Mutations at the interface between a nanobody and a DUF4224 domain-containing protein

The target is the DUF4224 domain-containing protein from *Kingella negevensis*, possibly one domain of it.

Target sequence: MQTDTFLNRAELHDLTGYKNPSKQREVLKQQGIPFYINARGYPIVCREQLISNKKQPAPKPPTWQPKIHA

Starting binder, a nanobody (both chains are numbered sequentially as shown): QVQLVESGGGLVQAGGSLRLSCTASGRTSSLSWVAWFRQAPGKERDRVSAIHTKLGITWYHDSVKGRFTISRDNAKNTVYLQMNSLKPEDTAVYYCAATVGLMLREGTEFDYWGQGTQVTVSS

In silico complex, binder last:
């Protein structure tokens, strides 16, 4: 595919270190990387989301869960 | 532990080119991003460019876009910064840095640093 908006499975494995989608999702949550979940439970990660131009404040303890996994 | 060694710095006339190399050794499999920073005398250290070690995604500071190119040779654990159309304001000590963090954010703190290599661009 000439332009890949989303990471493929090999790239997800390289990024997270796991093939297991549950462990992949946990790593992505811990790192604050936004993702969607496909019907088989695999995370869908946009390539552009690995670079952010916005400053991030110091992490607060989570008291809220987004409707999408981030 | 990860060690980073830069090379390729030197003196060059304006309009010239240099290629910097950063070779990583040690437990490099955990690294996510490798970046080049530079610090001119009296100035803050600024991030110049970065590359994701596994995905190849690149980032450039606006001041160097179109002139500098970052690349990686996976077989050699080496990241290159090709610097073309050099200007006197590019004069600085250039540092290679690496992080285990998966996202590249503004203000990302890098975990490992090289000793730096001097780049001097004369007019």
């Amino acid at each position: 595919m000439q332009t890949d908006t989303f990471l493929n499975r090999a790239e997800l494995h390289d990024l997270t270190g796991y093939k297991n989608p549950s462990k992949q999702r946990e790593v992505l949550k811990q790192q604050g990387i936004p993702f969607y979940i496909n019907a088989r439970g695999y995370p869908i990660v946009c390539r552009e989301q690995l670079i952010s131009n916005k400053k991030q404040p110091a992490p607060k303890p989570p008291t809220w869960q987004p409707k999408i996994h981030a | 532990q990860v060690q980073l060694v830069e090379s390729g710095g030197g003196l060059v006339q304006a309009g010239g080119s240099l290629r910097l190399s950063c070779t990583a050794s040690g437990r490099t499999s955990s690294l996510s991003w490798v970046a080049w920073f530079r610090q001119a005398p009296g100035k803050e250290r600024d991030r110049v460019s970065a590359i994701h070690t596994k995905l190849g995604i690149t980032w450039y500071h606006d001041s160097v876009k179109g002139r500098f190119t970052i690349s990686r040779d996976n077989a050699k654990n080496t990241v290159y910064l090709q610097m073309n159309s050099l200007k006197p304001e590019d004069t600085a000590v250039y540092y290679c840095a690496a992080t285990v963090g998966l996202m590249l954010r503004e203000g990302t703190e890098f975990d490992y640093w090289g000793q730096g290599t001097q780049v001097t661009v004369s007019s």

Every structure and every change in binding described here is computed, not measured.

1. The first step pairs two mutations in the binder's CDR3: glutamate 106 to aspartate and glycine 107 to aspartate. In the starting design, Glu106 pairs backbone to backbone with target Ser52 and lies against target Lys55, while Gly107 has no steady contact. For the binder in complex with the target, this double variant is predicted to be an affinity-neutral change, and the starting design remains the best design so far. Asp106 now rests on target Asn53 instead, and Asp107 still finds no steady partner. Aspartate keeps glutamate's negative charge on a shorter side chain, which may be why so little changes.

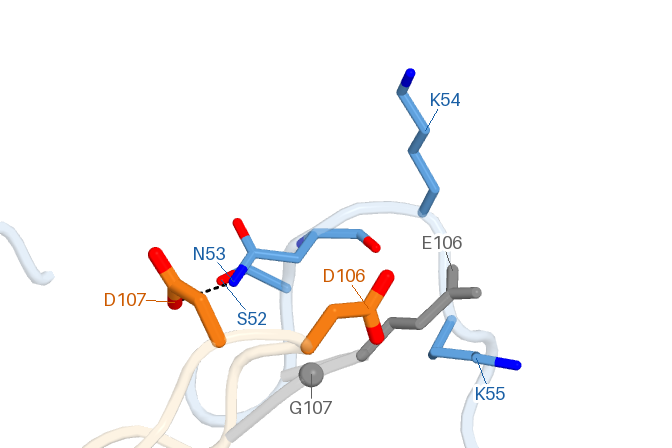
Glutamate 106 to aspartate and glycine 107 to aspartate near target Ser52, Asn53, Lys54 and Lys55, with the old side chains gray, the new ones orange and the target's residues blue. The close-ups each come from a single predicted structure, whose polar contacts are dashed; a bond that most other predictions lack is treated as absent in the text.

2. This step changes three loops at once: tryptophan 33 to tyrosine in CDR1, isoleucine 57 to valine in CDR2 and arginine 105 to leucine in CDR3. Trp33 covers target Leu50 and Ile51, Ile57 lies on target Arg47, and the side chain of Arg105 hydrogen-bonds to the backbone of target Gln31. The model says the triple variant weakens the interface with the target, so it is set aside. It gives no reliable placement for the new side chains. Each replacement is smaller or less able to hydrogen-bond than the original, a plausible cause, though the three effects cannot be separated.

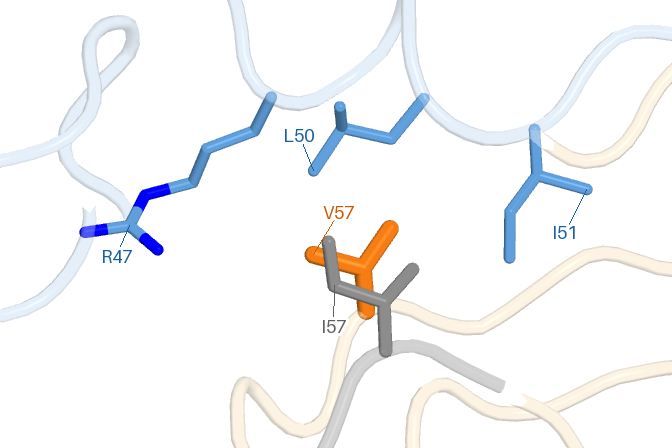
Isoleucine 57 to valine, with target Arg47, Leu50 and Ile51.

3. Here lysine 54 in CDR2 becomes arginine and leucine 104 in CDR3 becomes phenylalanine. Lys54 sits against target Asp14, its opposite in charge. Leu104 pairs through its backbone with target Leu50 and Ser52, and its side chain rests on target Ile51. The effect of the pair on target engagement is predicted to be a reduction relative to the best design so far, which stands. The new contacts are not reliably modelled. Arginine keeps the positive charge, so the bulk of phenylalanine may be the greater problem, but the pair leaves this open.

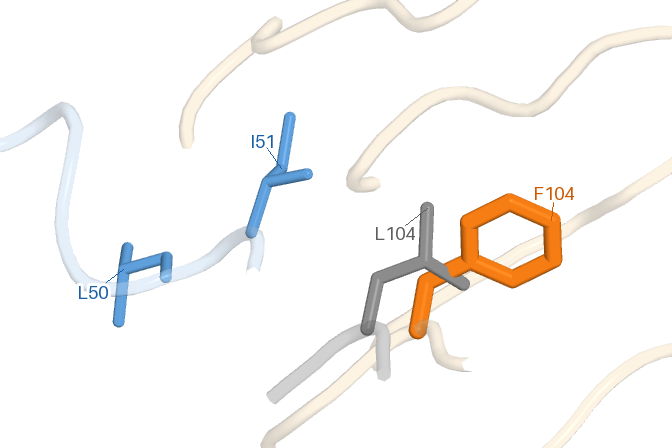
Leucine 104 to phenylalanine, laid onto the earlier design's pose, with target Leu50 and Ile51.

4. Two CDR3 mutations come next: leucine 102 to threonine and arginine 105 to phenylalanine. Leu102 nestles among target Leu15, Gln31 and Ile33, and Arg105 makes its side-chain hydrogen bond to the Gln31 backbone. Were the binder to take on both, the expected result would be a loss of binding, and the best design so far is unchanged. No dependable contacts emerge for either new residue. Threonine is smaller and more polar than leucine, and phenylalanine cannot replace arginine's hydrogen bond; either loss could contribute.

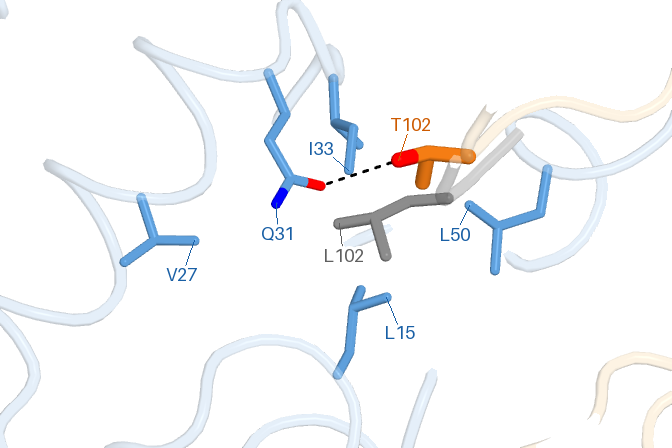
Leucine 102 to threonine, with target Leu15, Val27, Gln31, Ile33 and Leu50.

5. Arginine 105 to glutamate is now combined with glutamate 106 to aspartate. Arg105 holds the backbone of target Gln31, and Glu106 holds the backbone of target Ser52 while touching Lys55. For the binder in complex with the target, the double variant is predicted to be an affinity-reducing change and is not carried forward. The modelled pose is too uncertain to read new contacts. Aspartate 106 was tolerated alongside aspartate 107 in step 1, so the charge reversal at 105 is the likelier cause, though not a proven one.

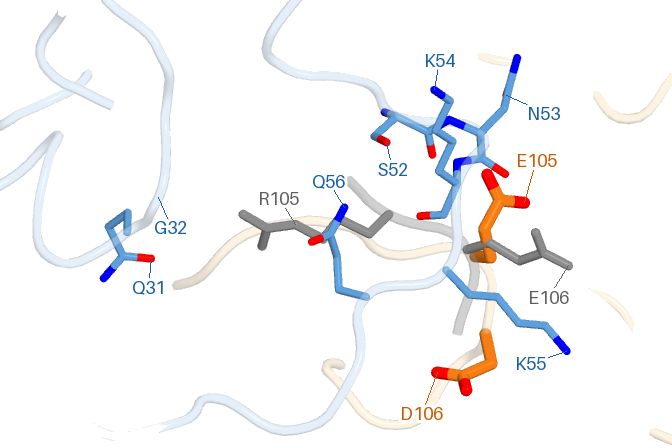
Arginine 105 to glutamate and glutamate 106 to aspartate, laid onto the earlier design's pose, with target residues from Gln31 and Gly32 to Ser52 through Gln56.

6. Two leucines are replaced by acids: leucine 55 to glutamate in CDR2 and leucine 104 to aspartate in CDR3. Leu55 lies on target Leu7 and Glu11, and Leu104 combines backbone pairing to Leu50 and Ser52 with packing on Ile51. The model says the double variant weakens the interface with the target, and the best design so far stays in place. Neither acid is placed with confidence. A negative charge suits neither the greasy neighbors nor, at position 55, the like-charged Glu11, which probably explains the drop.

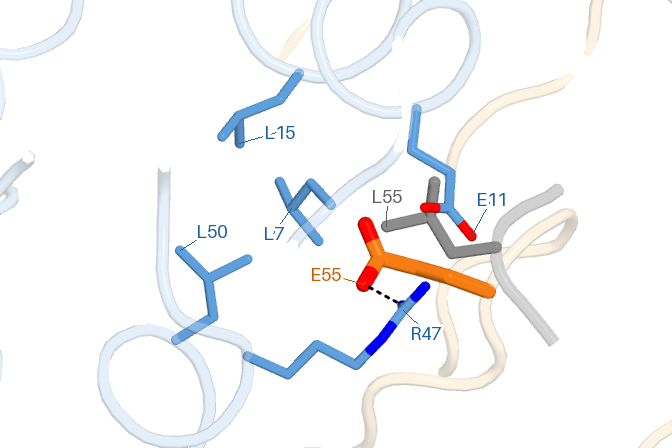
Leucine 55 to glutamate, with target Leu7, Glu11, Leu15, Arg47 and Leu50.

7. In CDR3, leucine 102 becomes tyrosine and leucine 104 becomes asparagine. The first leucine touches target Leu15, Gln31 and Ile33; the second touches Ile51 and pairs by backbone with Leu50 and Ser52. The effect on target engagement is predicted to be a reduction relative to the best design so far, so neither mutation is kept. The new contacts cannot be read reliably. Tyrosine is bulkier than leucine and asparagine more polar, and both probably fit these hydrophobic neighbors less well.

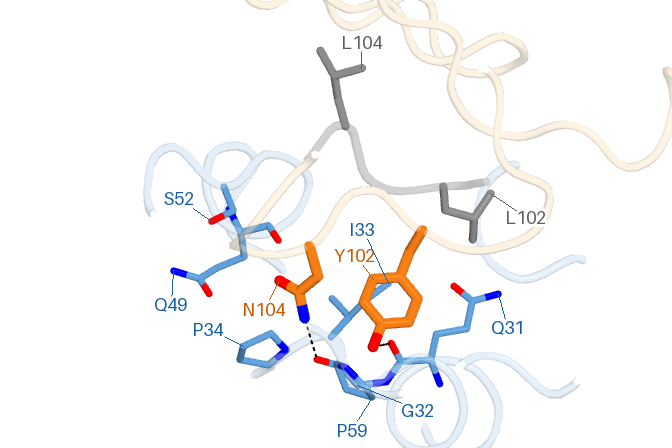
Leucine 102 to tyrosine and leucine 104 to asparagine, with target Gln31, Gly32, Ile33, Pro34, Gln49, Ser52 and Pro59.

8. This step joins leucine 55 to serine in CDR2 with arginine 105 to tyrosine in CDR3. Leu55 covers target Leu7 and Glu11, and Arg105 hydrogen-bonds through its side chain to the Gln31 backbone. Were the binder to take on both, the predicted result would be a loss of binding, and the design does not change. The model does not settle where the new side chains go. Serine is too small and polar to replace leucine's hydrophobic contact, a likely part of the loss; tyrosine's share is unknown.

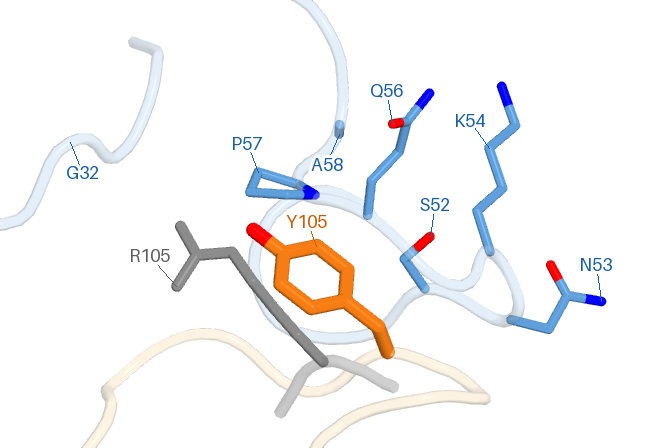
Arginine 105 to tyrosine, with target Gly32, Ser52, Asn53, Lys54, Gln56, Pro57 and Ala58.

9. Lysine 54 to arginine returns, this time with leucine 102 to phenylalanine. Lys54 faces target Asp14, and Leu102 packs among Leu15, Gln31 and Ile33. For the binder in complex with the target, the double variant is predicted to be an affinity-reducing change, and it is dropped. The replacement contacts remain unclear. Phenylalanine is hydrophobic like leucine but larger, so the space beside target Leu15 may be too tight for it.

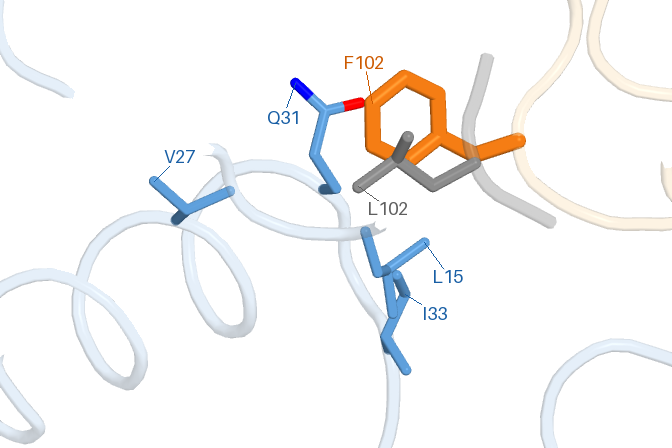
Leucine 102 to phenylalanine, with target Leu15, Val27, Gln31 and Ile33.

10. Histidine 52 in CDR2 becomes arginine, together with leucine 104 to phenylalanine in CDR3. His52 only grazes target Leu15, whereas Leu104 pairs with Leu50 and Ser52 and rests on Ile51. The model says the double variant weakens the interface with the target, so the best design so far is kept. No trustworthy contacts are predicted for the new residues. As in step 3, the added bulk at 104 may hurt, but a charged arginine beside Leu15 could hurt as well.

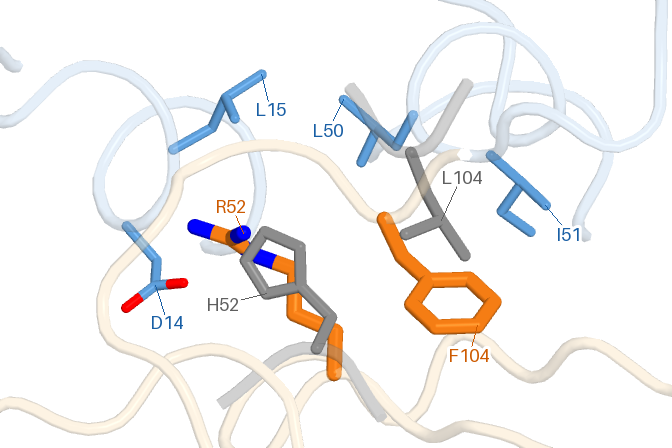
Histidine 52 to arginine and leucine 104 to phenylalanine, with target Asp14, Leu15, Leu50 and Ile51.

11. Histidine 52 now becomes leucine, paired with glycine 101 to alanine in CDR3. His52 has its light contact with target Leu15, and Gly101 lightly meets target Gln31. The effect on target engagement is predicted to be an improvement relative to the best design so far, and this variant takes its place. Leu52 lightly touches Leu50 as well as Leu15, Ala101 still brushes Gln31, and the neighboring Leu102 gains a hydrogen bond from its own backbone to Gln31. Leucine's hydrophobic side chain probably suits the two target leucines better than histidine does, although alanine 101 may also help.

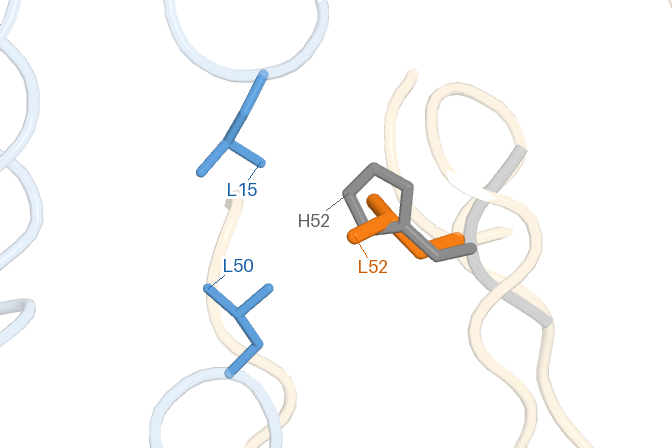
Histidine 52 to leucine, with target Leu15 and Leu50.

12. Three mutations follow: tryptophan 59 to serine in CDR2, and leucine 102 to threonine and arginine 105 to histidine in CDR3. Trp59 covers target Ile51; Leu102 packs on Leu15, Gln31 and Ile33 and has its backbone bond to Gln31; Arg105 now makes only light contact with Gln31, Gly32 and Ser52. Were the binder to take on all three, the expected result would be a large loss of binding, and the step 11 design stands. The new side chains have no dependable placement. Replacing large hydrophobic side chains with small polar ones at 59 and 102 is the likely cause.

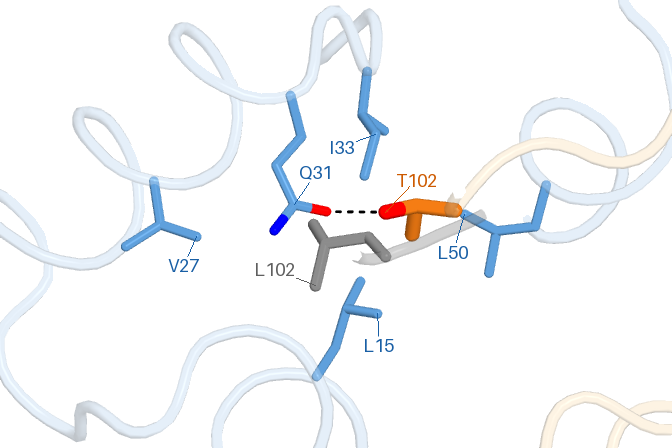
Leucine 102 to threonine, with target Leu15, Val27, Gln31, Ile33 and Leu50.

13. In CDR3, valine 100 becomes threonine and methionine 103 becomes leucine. Val100 lightly touches target Gln31, and Met103 packs on target Ile33 and Leu50. For the binder in complex with the target, the double variant is predicted to be an affinity-enhancing change, and it becomes the best design so far. Thr100 keeps the light touch on Gln31, while Leu103 stays on Leu50 but gives up Ile33. These contacts do not explain the gain; leucine at least preserves the hydrophobic match to Leu50.

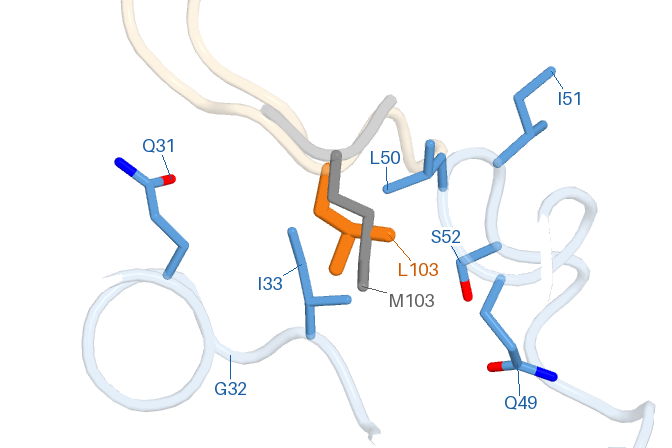
Methionine 103 to leucine, with target Gln31, Gly32, Ile33, Gln49, Leu50, Ile51 and Ser52.

14. Leucine 52 goes back to histidine, with lysine 54 to arginine in CDR2 and threonine 100 to asparagine in CDR3. Leu52 lightly touches target Leu15 and Leu50, Lys54 lightly touches Asp14 and Leu15, and Thr100 brushes Gln31. The model says the triple variant greatly weakens the interface with the target, so it is rejected. It offers no firm replacement contacts. Losing leucine's hydrophobic side chain at 52 probably contributes, in line with step 11, but the other two mutations may matter too.

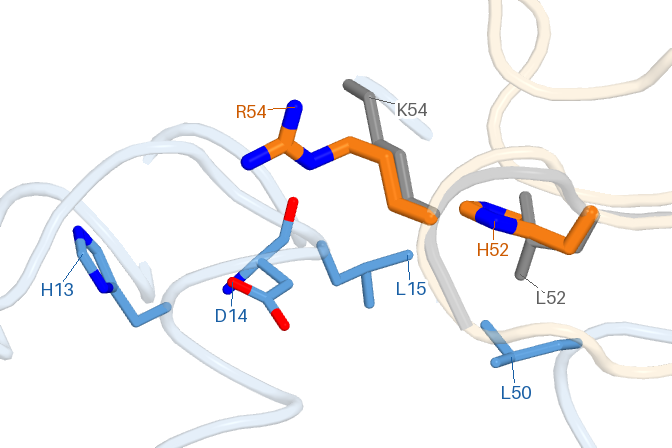
Leucine 52 to histidine and lysine 54 to arginine, laid onto the earlier design's pose, with target His13, Asp14, Leu15 and Leu50.

15. Two tryptophans are changed: tryptophan 33 to leucine in CDR1 and tryptophan 59 to tyrosine in CDR2. Trp33 packs on target Leu50 and Ile51, and Trp59 on Ile51. The effect on target engagement is predicted to be a reduction relative to the best design so far, which is retained. Leu33 merely grazes Ile51. Tyr59 keeps Ile51 and adds Asn53, and Leu52, Lys54 and Ile57 gain packing on Leu50, Leu15 and Ile51 respectively. Those gains evidently do not compensate, perhaps because leucine covers much less surface than tryptophan at 33.

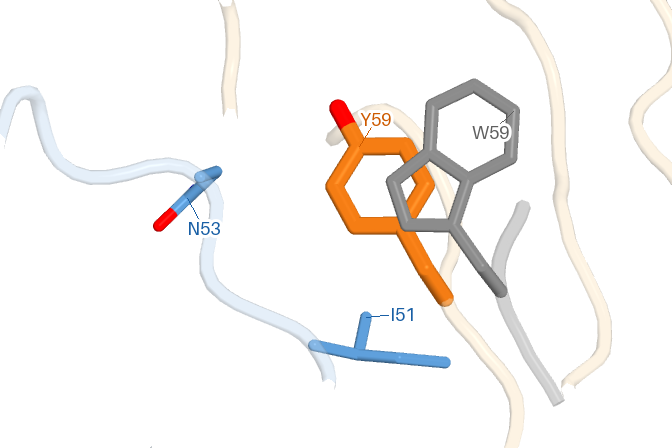
Tryptophan 59 to tyrosine, with target Ile51 and Asn53.

16. Serine 32 in CDR1 becomes glycine, while in CDR3 glycine 107 becomes asparagine and threonine 108 becomes valine. None of the three original residues has a steady contact with the target. Were the binder to take on all three, the predicted result would be an improvement in binding, and this variant becomes the best design so far. The new residues do not contact the target either. Elsewhere, Lys54 gains packing on Leu15 and Trp33 loses its packing on Leu50. The contacts do not account for the gain; an indirect effect on the loops is possible.

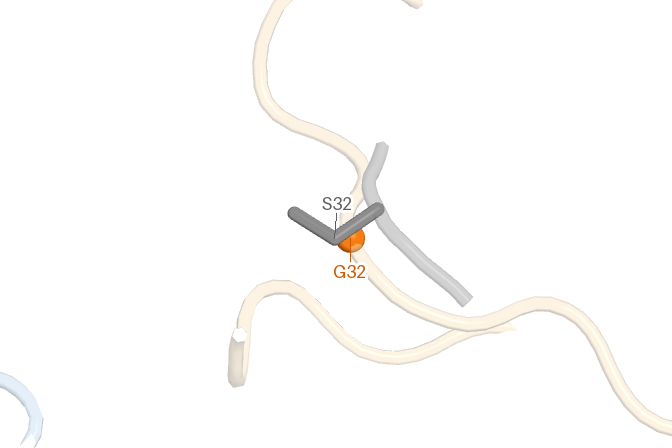
Serine 32 to glycine, a position with no target residue close enough to be drawn.

17. Leucine 55 becomes phenylalanine and isoleucine 57 becomes leucine in CDR2, with arginine 105 to leucine in CDR3. Leu55 packs on target Leu7, Glu11 and Leu15, Ile57 on Arg47, and Arg105 lightly touches Gln31, Gly32 and Ser52. For the binder in complex with the target, the triple variant is predicted to be an affinity-reducing change, and it is not adopted. Yet Phe55 keeps its contacts and adds Leu50, Leu57 adds Leu50 and Ile51, Leu105 moves to Gln56 and Pro57, and Glu106 regains its backbone bond to Ser52. Only Leu103's packing on Ile51 is lost, so the contacts leave the result largely unexplained.

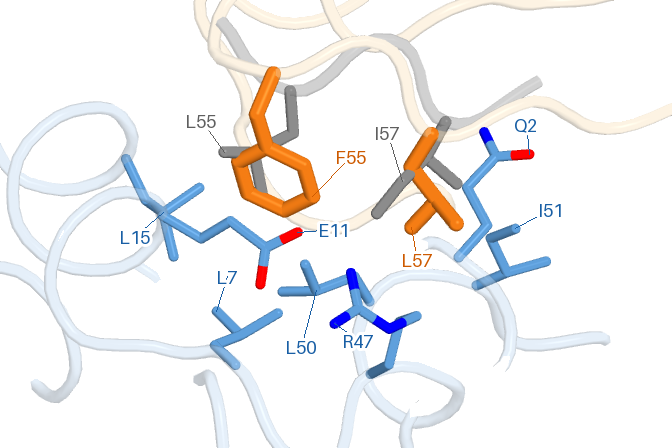
Leucine 55 to phenylalanine and isoleucine 57 to leucine, with target Gln2, Leu7, Glu11, Leu15, Arg47, Leu50 and Ile51.

18. This step combines leucine 52 to valine, lysine 54 to tyrosine and leucine 103 to tyrosine. Leu52 lightly touches target Leu15 and Leu50, Lys54 packs on Asp14 and Leu15, and Leu103 packs on Leu50, Ile51 and Ser52. The model says the triple variant greatly weakens the interface with the target, and the step 16 design stands. The new contacts are not reliably resolved. Tyrosine at 54 gives up the positive charge facing Asp14, one likely contributor among three.

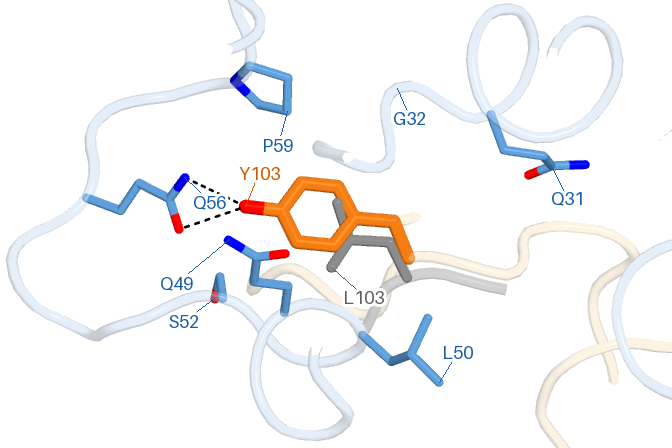
Leucine 103 to tyrosine, with target Gln31, Gly32, Gln49, Leu50, Ser52, Gln56 and Pro59.

19. Leucine 55 becomes tyrosine in CDR2 and leucine 102 becomes phenylalanine in CDR3. Leu55 packs on target Leu7, Glu11 and Leu15; Leu102 packs on Leu15 and Gln31 and bonds to Gln31 through its backbone. The effect on target engagement is predicted to be a large reduction relative to the best design so far, so the pair is discarded. No reliable contacts replace the old ones. Both new side chains are bulky aromatics, and both leucines adjoin Leu15, where space may be limited.

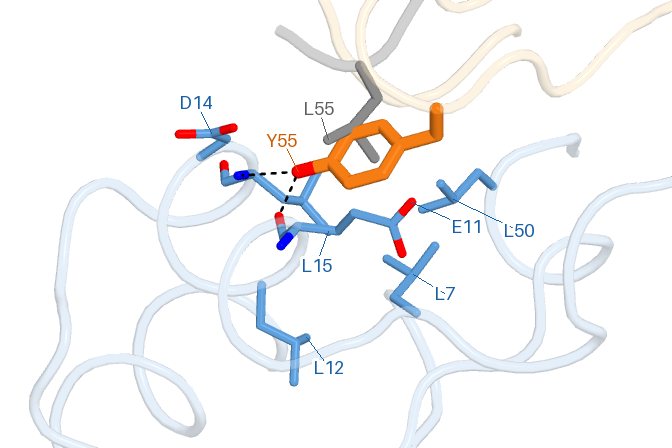
Leucine 55 to tyrosine, with target Leu7, Glu11, Leu12, Asp14, Leu15 and Leu50.

The overall best is the step 16 design, predicted to bind far better than the starting design. It carries the mutations of steps 11, 13 and 16: QVQLVESGGGLVQAGGSLRLSCTASGRTSSLGWVAWFRQAPGKERDRVSAILTKLGITWYHDSVKGRFTISRDNAKNTVYLQMNSLKPEDTAVYYCAATTALLLRENVEFDYWGQGTQVTVSS

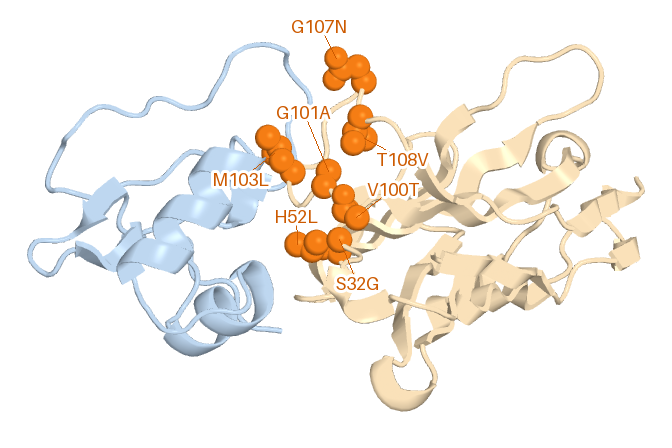
The whole final complex, with the target pale blue, the binder pale orange and the side chains that differ from the starting design shown as orange spheres.

What the predictions favor for this target is a mostly hydrophobic binder surface set against Leu7, Leu15, Leu50 and Ile51. Leucine does most of this work. At 55, glutamate, serine, phenylalanine and tyrosine all appear in weaker variants; at 102, so do threonine, tyrosine and phenylalanine; at 104, phenylalanine, aspartate and asparagine. Leucine is also favored at 52 and 103, with some doubt because each arrived with a partner mutation. Tryptophan is the safer choice at 33 and 59, and isoleucine at 57, where it meets Arg47.

Polar contacts complete the interface. Lysine at 54 faces Asp14, and even arginine, which keeps the charge, appears only in weaker variants. The backbones of residues 100, 102 and 104 bond to Gln31, Leu50 and Ser52, so the CDR3 backbone needs to hold its shape. Arginine 105 is best left alone, though its contact is only light after step 11. Position 106 accepts aspartate in one pairing but not in another.

The mutations to avoid are acids or small polar residues in place of the buried leucines, and larger aromatics added there on the assumption that more bulk means better packing. Positions without target contact, such as 32, 107 and 108, are still worth testing, since changing them together is predicted to help. Nearly all these mutations were tried in combination, so each single-position lesson remains an inference.